The binder covers a mostly helical surface of GatE, subunit E of glutamyl-tRNA(Gln) amidotransferase, here from an environmental sample and possibly a single domain. Nonpolar side chains line much of this surface, with charged residues and a loop along one edge. The binder, a 70-residue minibinder, lays its first and third helices against it. All structures and binding effects described here are computed, not measured.

Target sequence: MKIKNSPNFVASILCSSITNLERKGLDAMLLKPEHIIESFELLASGKIPKESLEIIFESIMSGKSENVSIAMQSTDVSSMDEAELNRILDKIIQNNMDLVKERGEHAVVTLMGIAMKEVRGKASGKMVNDLLRKKVSEL

Starting binder: SEEEIDRELERQAEERARRLAEMSPEERERLLRAYERRIRRHSRDPEEEARALHRLRLPGEVLNTLFENQ

Computed backbone of the complex, before any changes:
């Protein structure tokens, strides 16, 4: 499900998140309008979750990332929502059920390779691994 | 306490954000220009002036771009 951007929502995030990050000592001058606009467009299209906004802003304001694309690659919290992640992982397990039946928990190693290609940069490897192990164990 | 001060500053920032979001693009622009003149007249330090102008301009520019025709 996509998150709708409204003027009130956007303004609230801008004022609260930038203020929060400045209190941590980060440099708001590094955060430009194009960074913010791209981030909200990604949110509206469903490519990143709401929780990623402040993390992207933090990476840029700390000077670690020059732009949104690099920030998304360098952080492990540019994540899809849990429902979408669960749907992707369920589909991967379903498409590889023979492997899971044969190998049990050892199938997770192979499934991780497939899953990380699908979620690339939108979920942490730890989160994906933990969820895959849980789902396989429940079969 | 410092926690109470931090919560109040965040609440004030959210209130300013709500007011900005309710303004038309034209009203935002008028208010922006008045505040820019005030900042430039009262700033003692070019770096602090640049930071104040940056913080002033960010929300309106983003809102105008994301919601232009609204």
């Amino acid at each position: 499900m996509k998150i709708k951007n409204s003027p009130n929502f956007v303004a609230s995030i801008l004022c609260s998140s930038i203020t929060n990050l400045e209190r941590k000592g980060l440099d708001a001058m590094l955060l430009k309008p194009e960074h913010i606009i791209e981030s909200f467009e990604l949110l509206a299209s469903g490519k990143i979750p709401k929780e990623s906004l402040e993390i992207i802003f933090e990476s840029i304001m700390s000077g670690k990332s020059e732009n949104v694309s690099i920030a998304m690659q360098s952080t492990d919290v540019s994540s899809m929502d849990e429902a979408e992640l669960n749907r992707i992982l369920d589909k991967i397990i379903q498409n590889n059920m023979d492997l899971v039946k044969e190998r049990g928990e050892h199938a997770v190693v192979t499934l991780m390779g497939i899953a990380m290609k699908e979620v690339r940069g939108k979920a942490s490897g730890k989160m994906v691994n933990d969820l895959l192990r849980k789902k396989v164990s429940e079969l | 306490s410092e926690e109470e001060i931090d919560r109040e500053l965040e609440r004030q920032a959210e209130e300013r954000a709500r007011r900005l979001a309710e303004m038309s693009p034209e009203e935002r622009e008028r208010l922006l220009r008045a505040y820019e003149r005030r900042i430039r007249r009262h700033s003692r330090d070019p770096e602090e002036e640049a930071r104040a102008l940056h913080r002033l301009r960010l929300p309106g520019e983003v809102l105008n771009t994301l919601f232009e025709n609204q």

Each trial makes one or two swaps in the reference, the best binder so far.

Trial 1 swaps leucine 58 to histidine and phenylalanine 67 to leucine. Leu58, in the third helix, rests on the target's Pro33 and Ile36, while Phe67, in the tail beyond it, covers target Asn5, Ser6, Pro7 and Val10. Against the target, the variant is predicted to perform far worse than the reference. No reliable pose emerges, so its contacts are unknown. Two nonpolar contacts change at once, and either could be responsible.

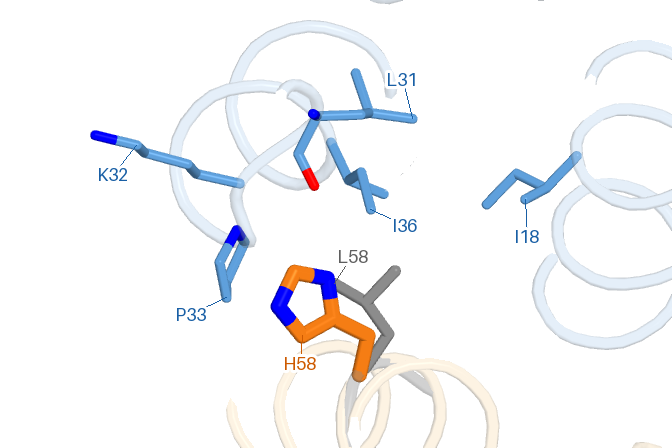
Leucine 58 to histidine near target Pro33 and Ile36, with the old side chain gray, the new one orange and target residues blue. The close-ups each come from a single predicted structure, whose polar contacts are dashed; the description keeps to bonds found in a majority of the models.

Trial 2 swaps alanine 17 to tryptophan and phenylalanine 67 to tryptophan. Ala17, in the first helix, touches target Ala11 and Cys15, and Phe67 covers the patch from Asn5 to Val10. The pair is expected to weaken the complex. Trp17 additionally reaches target Leu14, but Trp67 keeps only Pro7, and the binder's Ala21 and Leu63 lose target Asn8 and Val10, respectively. The bulky rings may keep the helices from settling closely.

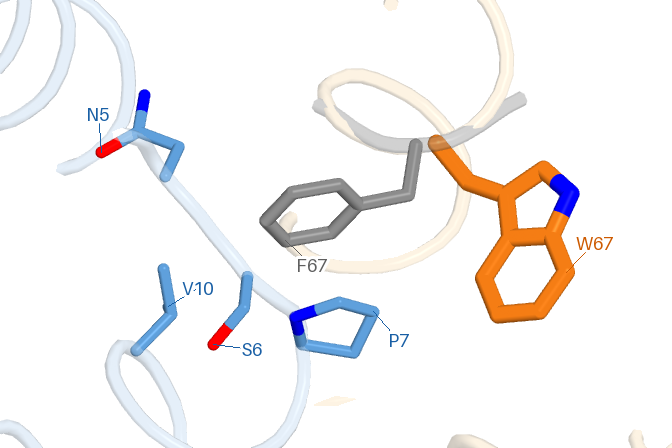
Phenylalanine 67 to tryptophan, with target Asn5, Ser6, Pro7 and Val10.

Trial 3 swaps arginine 51 to glutamate and leucine 66 to proline, both in the third helix. Arg51 forms a salt bridge with target Asp27 and leans on Met29; Leu66 meets target Val10 and Phe40. Relative to the reference, the swaps seem to strongly disfavor complex formation in the model. The variant cannot be placed with confidence. Both swaps are plausible causes: glutamate would repel Asp27, and proline tends to break a helix.

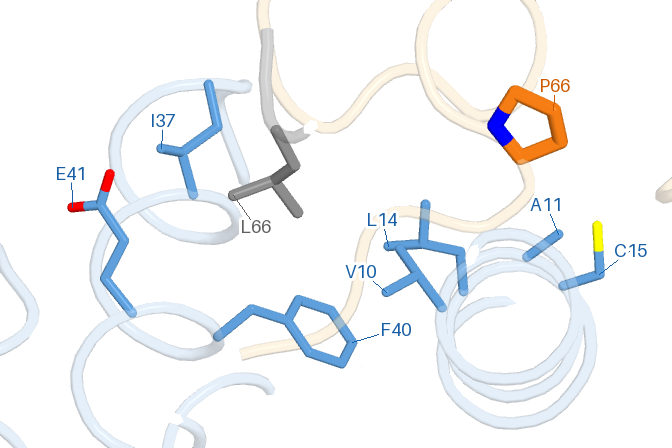
Leucine 66 to proline, laid onto the earlier pose near target Val10, Ile37 and Phe40.

Trial 4 swaps valine 62 to isoleucine. Val62, in the third helix, sits among target Leu14, Pro33, Ile36 and Ile37. The substitution reduces predicted affinity for the target. Ile62 touches the same residues, but the binder's Arg55 loses target Ile18. The pocket is probably already full, so an extra methyl group nudges the helix out of place.

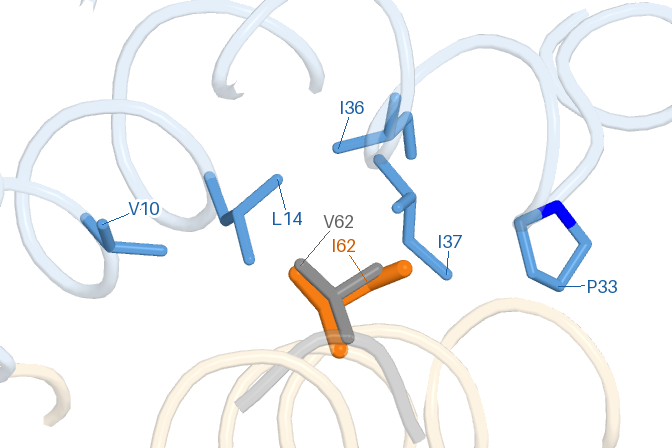
Valine 62 to isoleucine, among target Leu14, Pro33, Ile36 and Ile37.

Trial 5 swaps arginine 55 to glutamine and phenylalanine 67 to valine. Arg55, in the third helix, lies against target Ile18 and Glu22 and forms a salt bridge with the latter; Phe67 covers the Pro7 patch. Next to the reference, the variant is predicted to bind far worse. Gln55 offers Glu22 only a hydrogen bond, Val67 touches only Pro7, and the binder's His54 loses its bond to the backbone of target Ala28. A new bond from the binder's Gln70 to the target's Asn5 backbone apparently cannot replace the lost charge and packing.

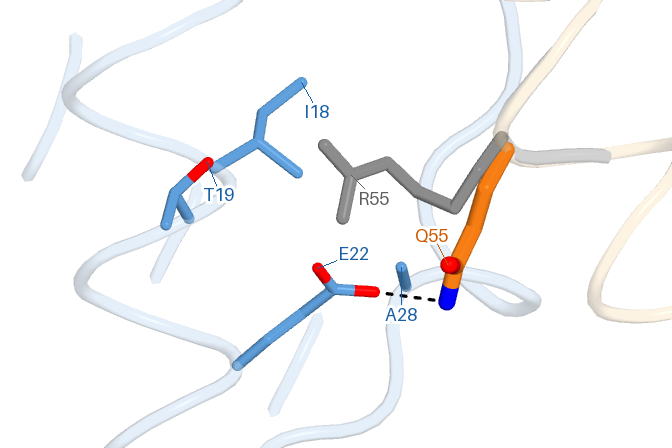
Arginine 55 to glutamine, with target Ile18, Thr19 and Glu22.

Trial 6 swaps leucine 32 to valine and histidine 42 to tyrosine. Both lie in the second helix and have no lasting contact with the target. In this variant, the modelled bond with the target is far stronger than in the reference, and both swaps are carried forward. Neither new residue engages the target, and the binder's Asp6 even loses its salt bridge to target Arg23. The contacts do not explain the gain, which might arise within the binder's own fold.

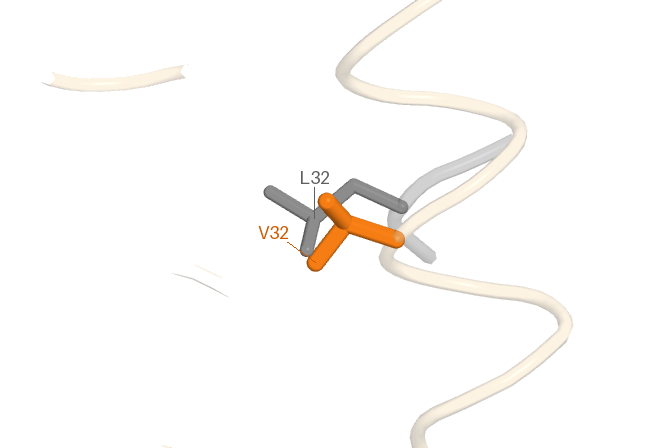
Leucine 32 to valine, with no target residue close enough to draw.

Trial 7 swaps alanine 17 to isoleucine and glutamate 61 to aspartate. Ala17 now touches target Ala11, Ser12 and Cys15, and Glu61, in the third helix, rests on target Pro33. The variant is predicted to perform worse than the reference. Ile17 keeps Ala11 and Cys15, and Asp61 keeps Pro33. Elsewhere, the binder's Glu10 gains a salt bridge to target Arg23, while Arg55 loses a hydrogen bond to target Thr19 and first-helix contacts shift. The cost cannot be assigned to either swap.

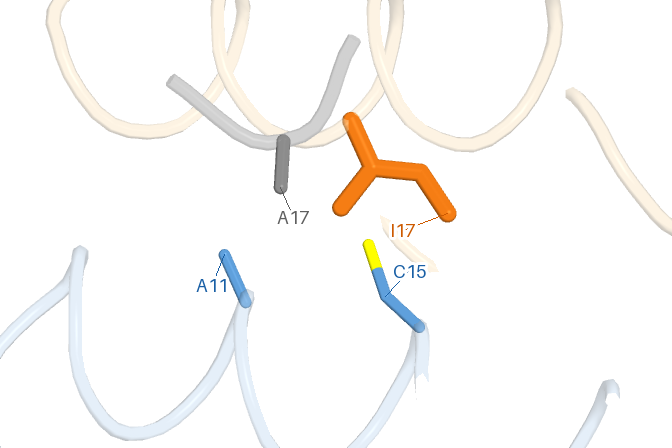
Alanine 17 to isoleucine near target Ala11 and Cys15, with the old binder laid onto the new pose.

Trial 8 swaps histidine 54 to glutamine and phenylalanine 67 to leucine. His54, in the third helix, hydrogen-bonds to the backbone of target Ala28 and Leu31 and touches Met29; Phe67 still covers the Pro7 patch. The pair is expected to weaken the complex greatly. Gln54 loses the Leu31 bond, Leu67 reaches only Pro7, and the binder's Arg55 loses contacts with target Ile18, Thr19 and Glu22. The third helix appears to loosen at both ends of its binding face.

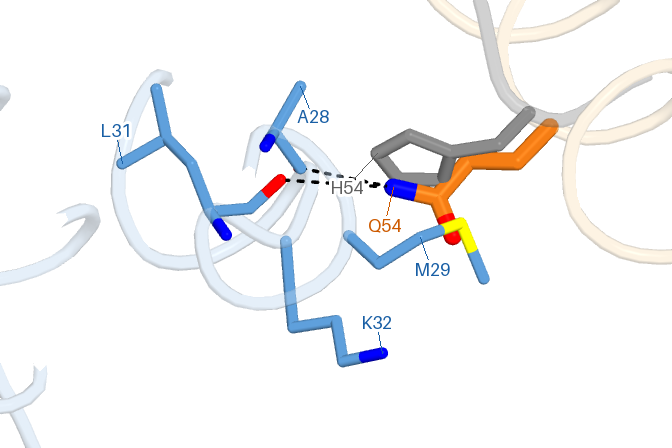
Histidine 54 to glutamine, beside target Ala28, Met29 and Leu31.

Trial 9 swaps glutamate 61 to aspartate and valine 62 to isoleucine. Both touch target Pro33, with Val62 also meeting Leu14, Ile36 and Ile37. Relative to the reference, the pair seems to strongly disfavor the modelled complex. Asp61 slips off Pro33, and although Ile62 keeps its partners, the binder's Arg55 no longer lies against target Ile18 or Glu22. This echoes the crowding inferred in trial 4, and the shorter aspartate may add to the loss.

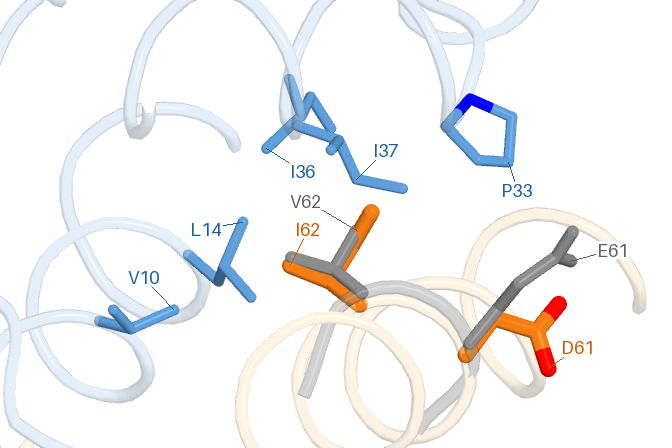
Valine 62 to isoleucine and glutamate 61 to aspartate, with target Leu14, Pro33, Ile36 and Ile37.

Trial 10 swaps proline 59 to alanine. Pro59 lies within the third helix and only grazes target Leu14. The substitution enhances predicted affinity and is carried forward. Ala59 is just as marginal a contact. The first helix shifts: Glu10 gains target Thr19 and a salt bridge to Arg23, the binder's Arg7 approaches that like-charged Arg23, and Ala13 and Ala17 lose packing. Alanine restores a backbone hydrogen-bond donor, so a more regular third helix is a likely reason.

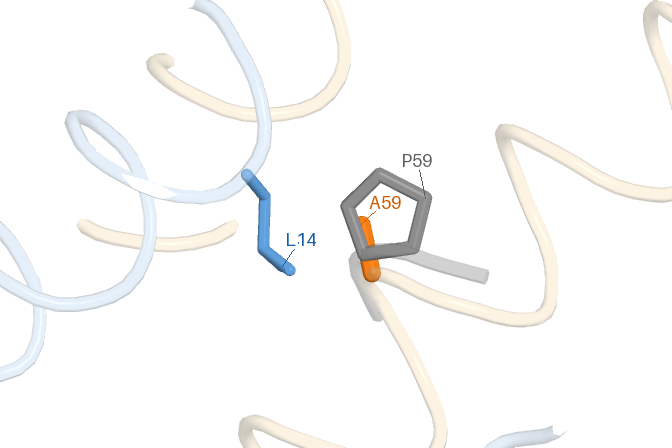
Proline 59 to alanine, beside target Leu14.

Trial 11 swaps alanine 21 to glutamine and alanine 59 to valine. Ala21, in the first helix, touches target Pro7, and Ala59 skims target Leu14. Next to the reference, the variant is predicted to bind much worse. Both positions keep those contacts, but the binder's Glu10 loses target Thr19 and Arg23. Larger side chains may disturb how the helices sit, and branched valine suits a helix less well than alanine.

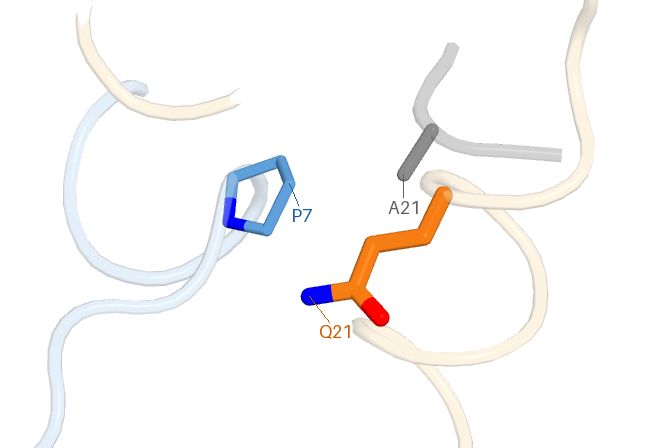
Alanine 21 to glutamine near target Pro7, with the old binder laid onto the new pose.

Trial 12 swaps alanine 59 to proline and leucine 63 to phenylalanine. Ala59 lies at the edge of target Leu14, and Leu63, a turn further along, meets target Pro7 and Val10. In this variant, the computed bond with the target is far weaker than in the reference. Phe63 adds target Ala11 and Leu14, yet the binder's Glu10 again loses Thr19 and Arg23. Restoring proline undoes trial 10 and probably explains part of the drop; the larger ring may also crowd the interface.

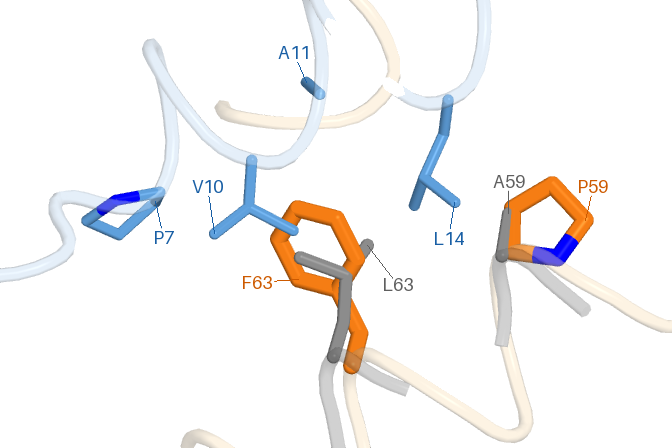
Leucine 63 to phenylalanine and alanine 59 to proline, with target Pro7, Val10, Ala11 and Leu14.

Trial 13 swaps alanine 50 to valine and arginine 55 to lysine. Ala50, in the third helix, brushes target Met29. Arg55 touches target Ile18, hydrogen-bonds to Thr19 and pairs with Glu22. The variant is predicted to perform far worse than the reference. Val50 remains peripheral. Lys55 keeps Ile18 and the salt bridge, but both it and the binder's Glu14 now lack their position's hydrogen bond to Thr19. Charge alone may not replace arginine's broad hydrogen-bonding group, though valine could contribute too.

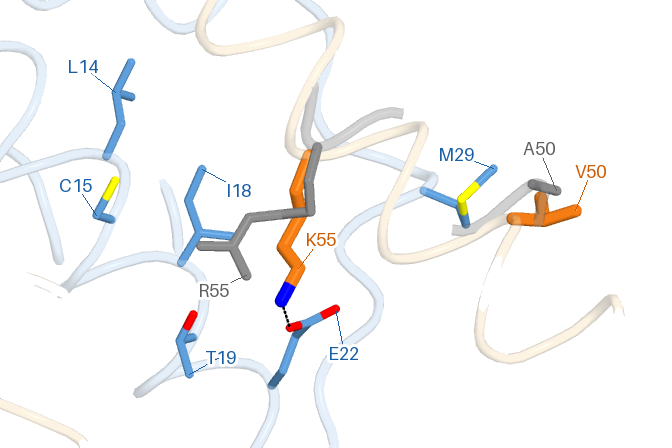
Arginine 55 to lysine and alanine 50 to valine, with target Ile18, Thr19, Glu22 and Met29.

Trial 14 swaps alanine 17 to isoleucine and methionine 23 to leucine. Ala17 by now scarcely reaches target Ala11 and Cys15, and Met23, in a loop, has no persistent target contact. The pair is expected to strengthen the complex, and both swaps are carried forward. Ile17 settles against Ala11 and Cys15, while Leu23 stays off the interface. The binder's Arg55 gains bonds to the backbone of target Leu14 and Cys15, and Leu58 reaches target Leu31. Isoleucine may fill a gap left after trial 10, but its different partner swap and background in trial 7 leave the credit uncertain.

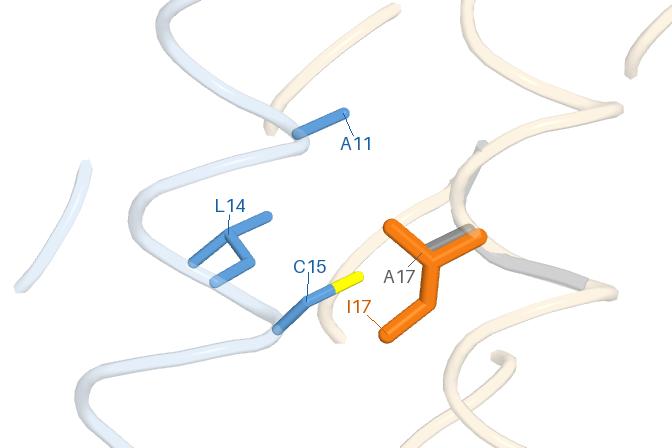
Alanine 17 to isoleucine, with target Ala11, Leu14 and Cys15.

Trial 15 swaps arginine 55 to methionine and leucine 63 to isoleucine. Arg55 engages target Leu14, Cys15, Ile18, Thr19 and Glu22, and Leu63 rests on target Pro7 and Val10. Relative to the reference, the swaps are predicted to strongly disfavor complex formation. Met55 keeps only Ile18, Ile63 hardly reaches its partners, and the binder's Arg51 loses target Asp27 and Met29. Methionine can mimic arginine's nonpolar stem but not its polar tip, which likely matters alongside the poorer packing at 63.

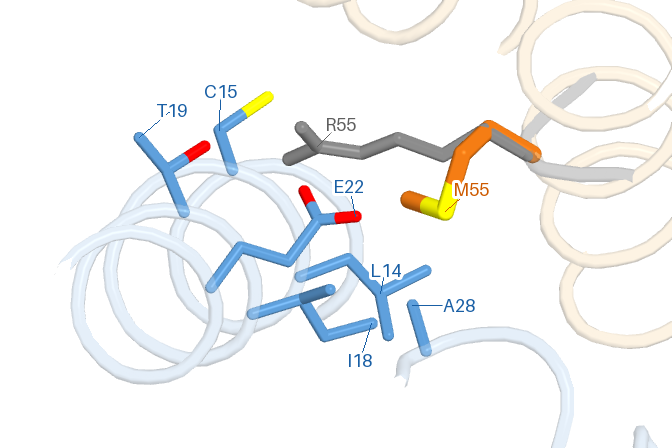
Arginine 55 to methionine, with target Leu14, Cys15, Ile18, Thr19 and Glu22.

Trial 16 swaps glutamate 10 to alanine and leucine 58 to glutamine. Glu10, in the first helix, touches target Thr19 and pairs with Arg23; Leu58 lies on target Leu31, Lys32, Pro33 and Ile36. The pair is about neutral for predicted affinity, so the reference stays. Ala10 gives up the salt bridge, but the binder's Arg7 also moves away from Arg23. Gln58 keeps Pro33 and Ile36 and hydrogen-bonds to the Leu31 backbone. Gains and losses may cancel.

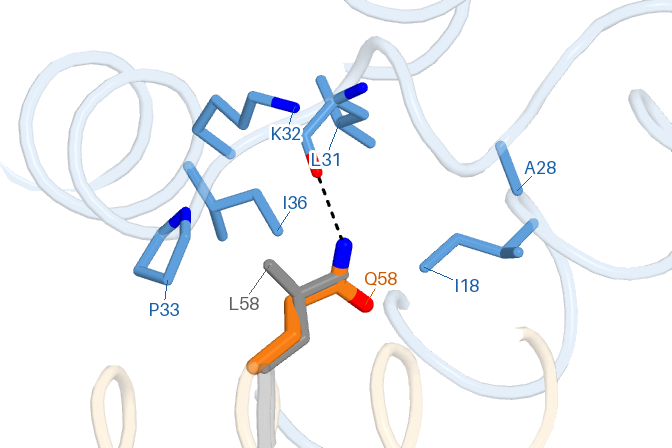
Leucine 58 to glutamine, with target Leu31, Lys32, Pro33 and Ile36.

The best design is that of trial 14, carrying Ile17, Leu23, Val32, Tyr42 and Ala59. It is predicted to bind far better than the starting binder, with a confidently modelled interface.

Final binder: SEEEIDRELERQAEERIRRLAELSPEERERLVRAYERRIRRYSRDPEEEARALHRLRLAGEVLNTLFENQ

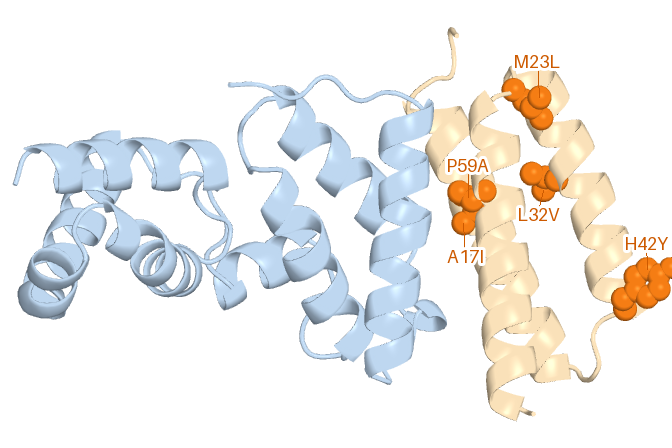
The whole final complex, with the target pale blue, the binder pale orange and side chains that differ from the start as orange spheres.

The predictions favor a binder whose third helix carries the interface. At its polar end, they favor Arg51 facing target Asp27, His54 bonding to the target's loop backbone, and Arg55 spanning the site around target Thr19 and Glu22. At its nonpolar end, they favor close fit over bulk: Val62 against target Pro33, Ile36 and Ile37, Leu63 and Leu66 around target Val10, and Phe67 over target Asn5 to Val10. Binder position 58 takes leucine and may tolerate glutamine. On the first helix, Ile17 suits target Ala11 and Cys15 in the final background, with small Ala21 beside Pro7. Alanine at 59 is preferred, as is the Val32 and Tyr42 pair away from the interface.

The predictions argue against proline within the third helix, isoleucine at 62, aspartate at 61, and replacing Arg55 or Phe67. Only valine at 62 and alanine at 59 rest on single swaps, so the other preferences are less certain.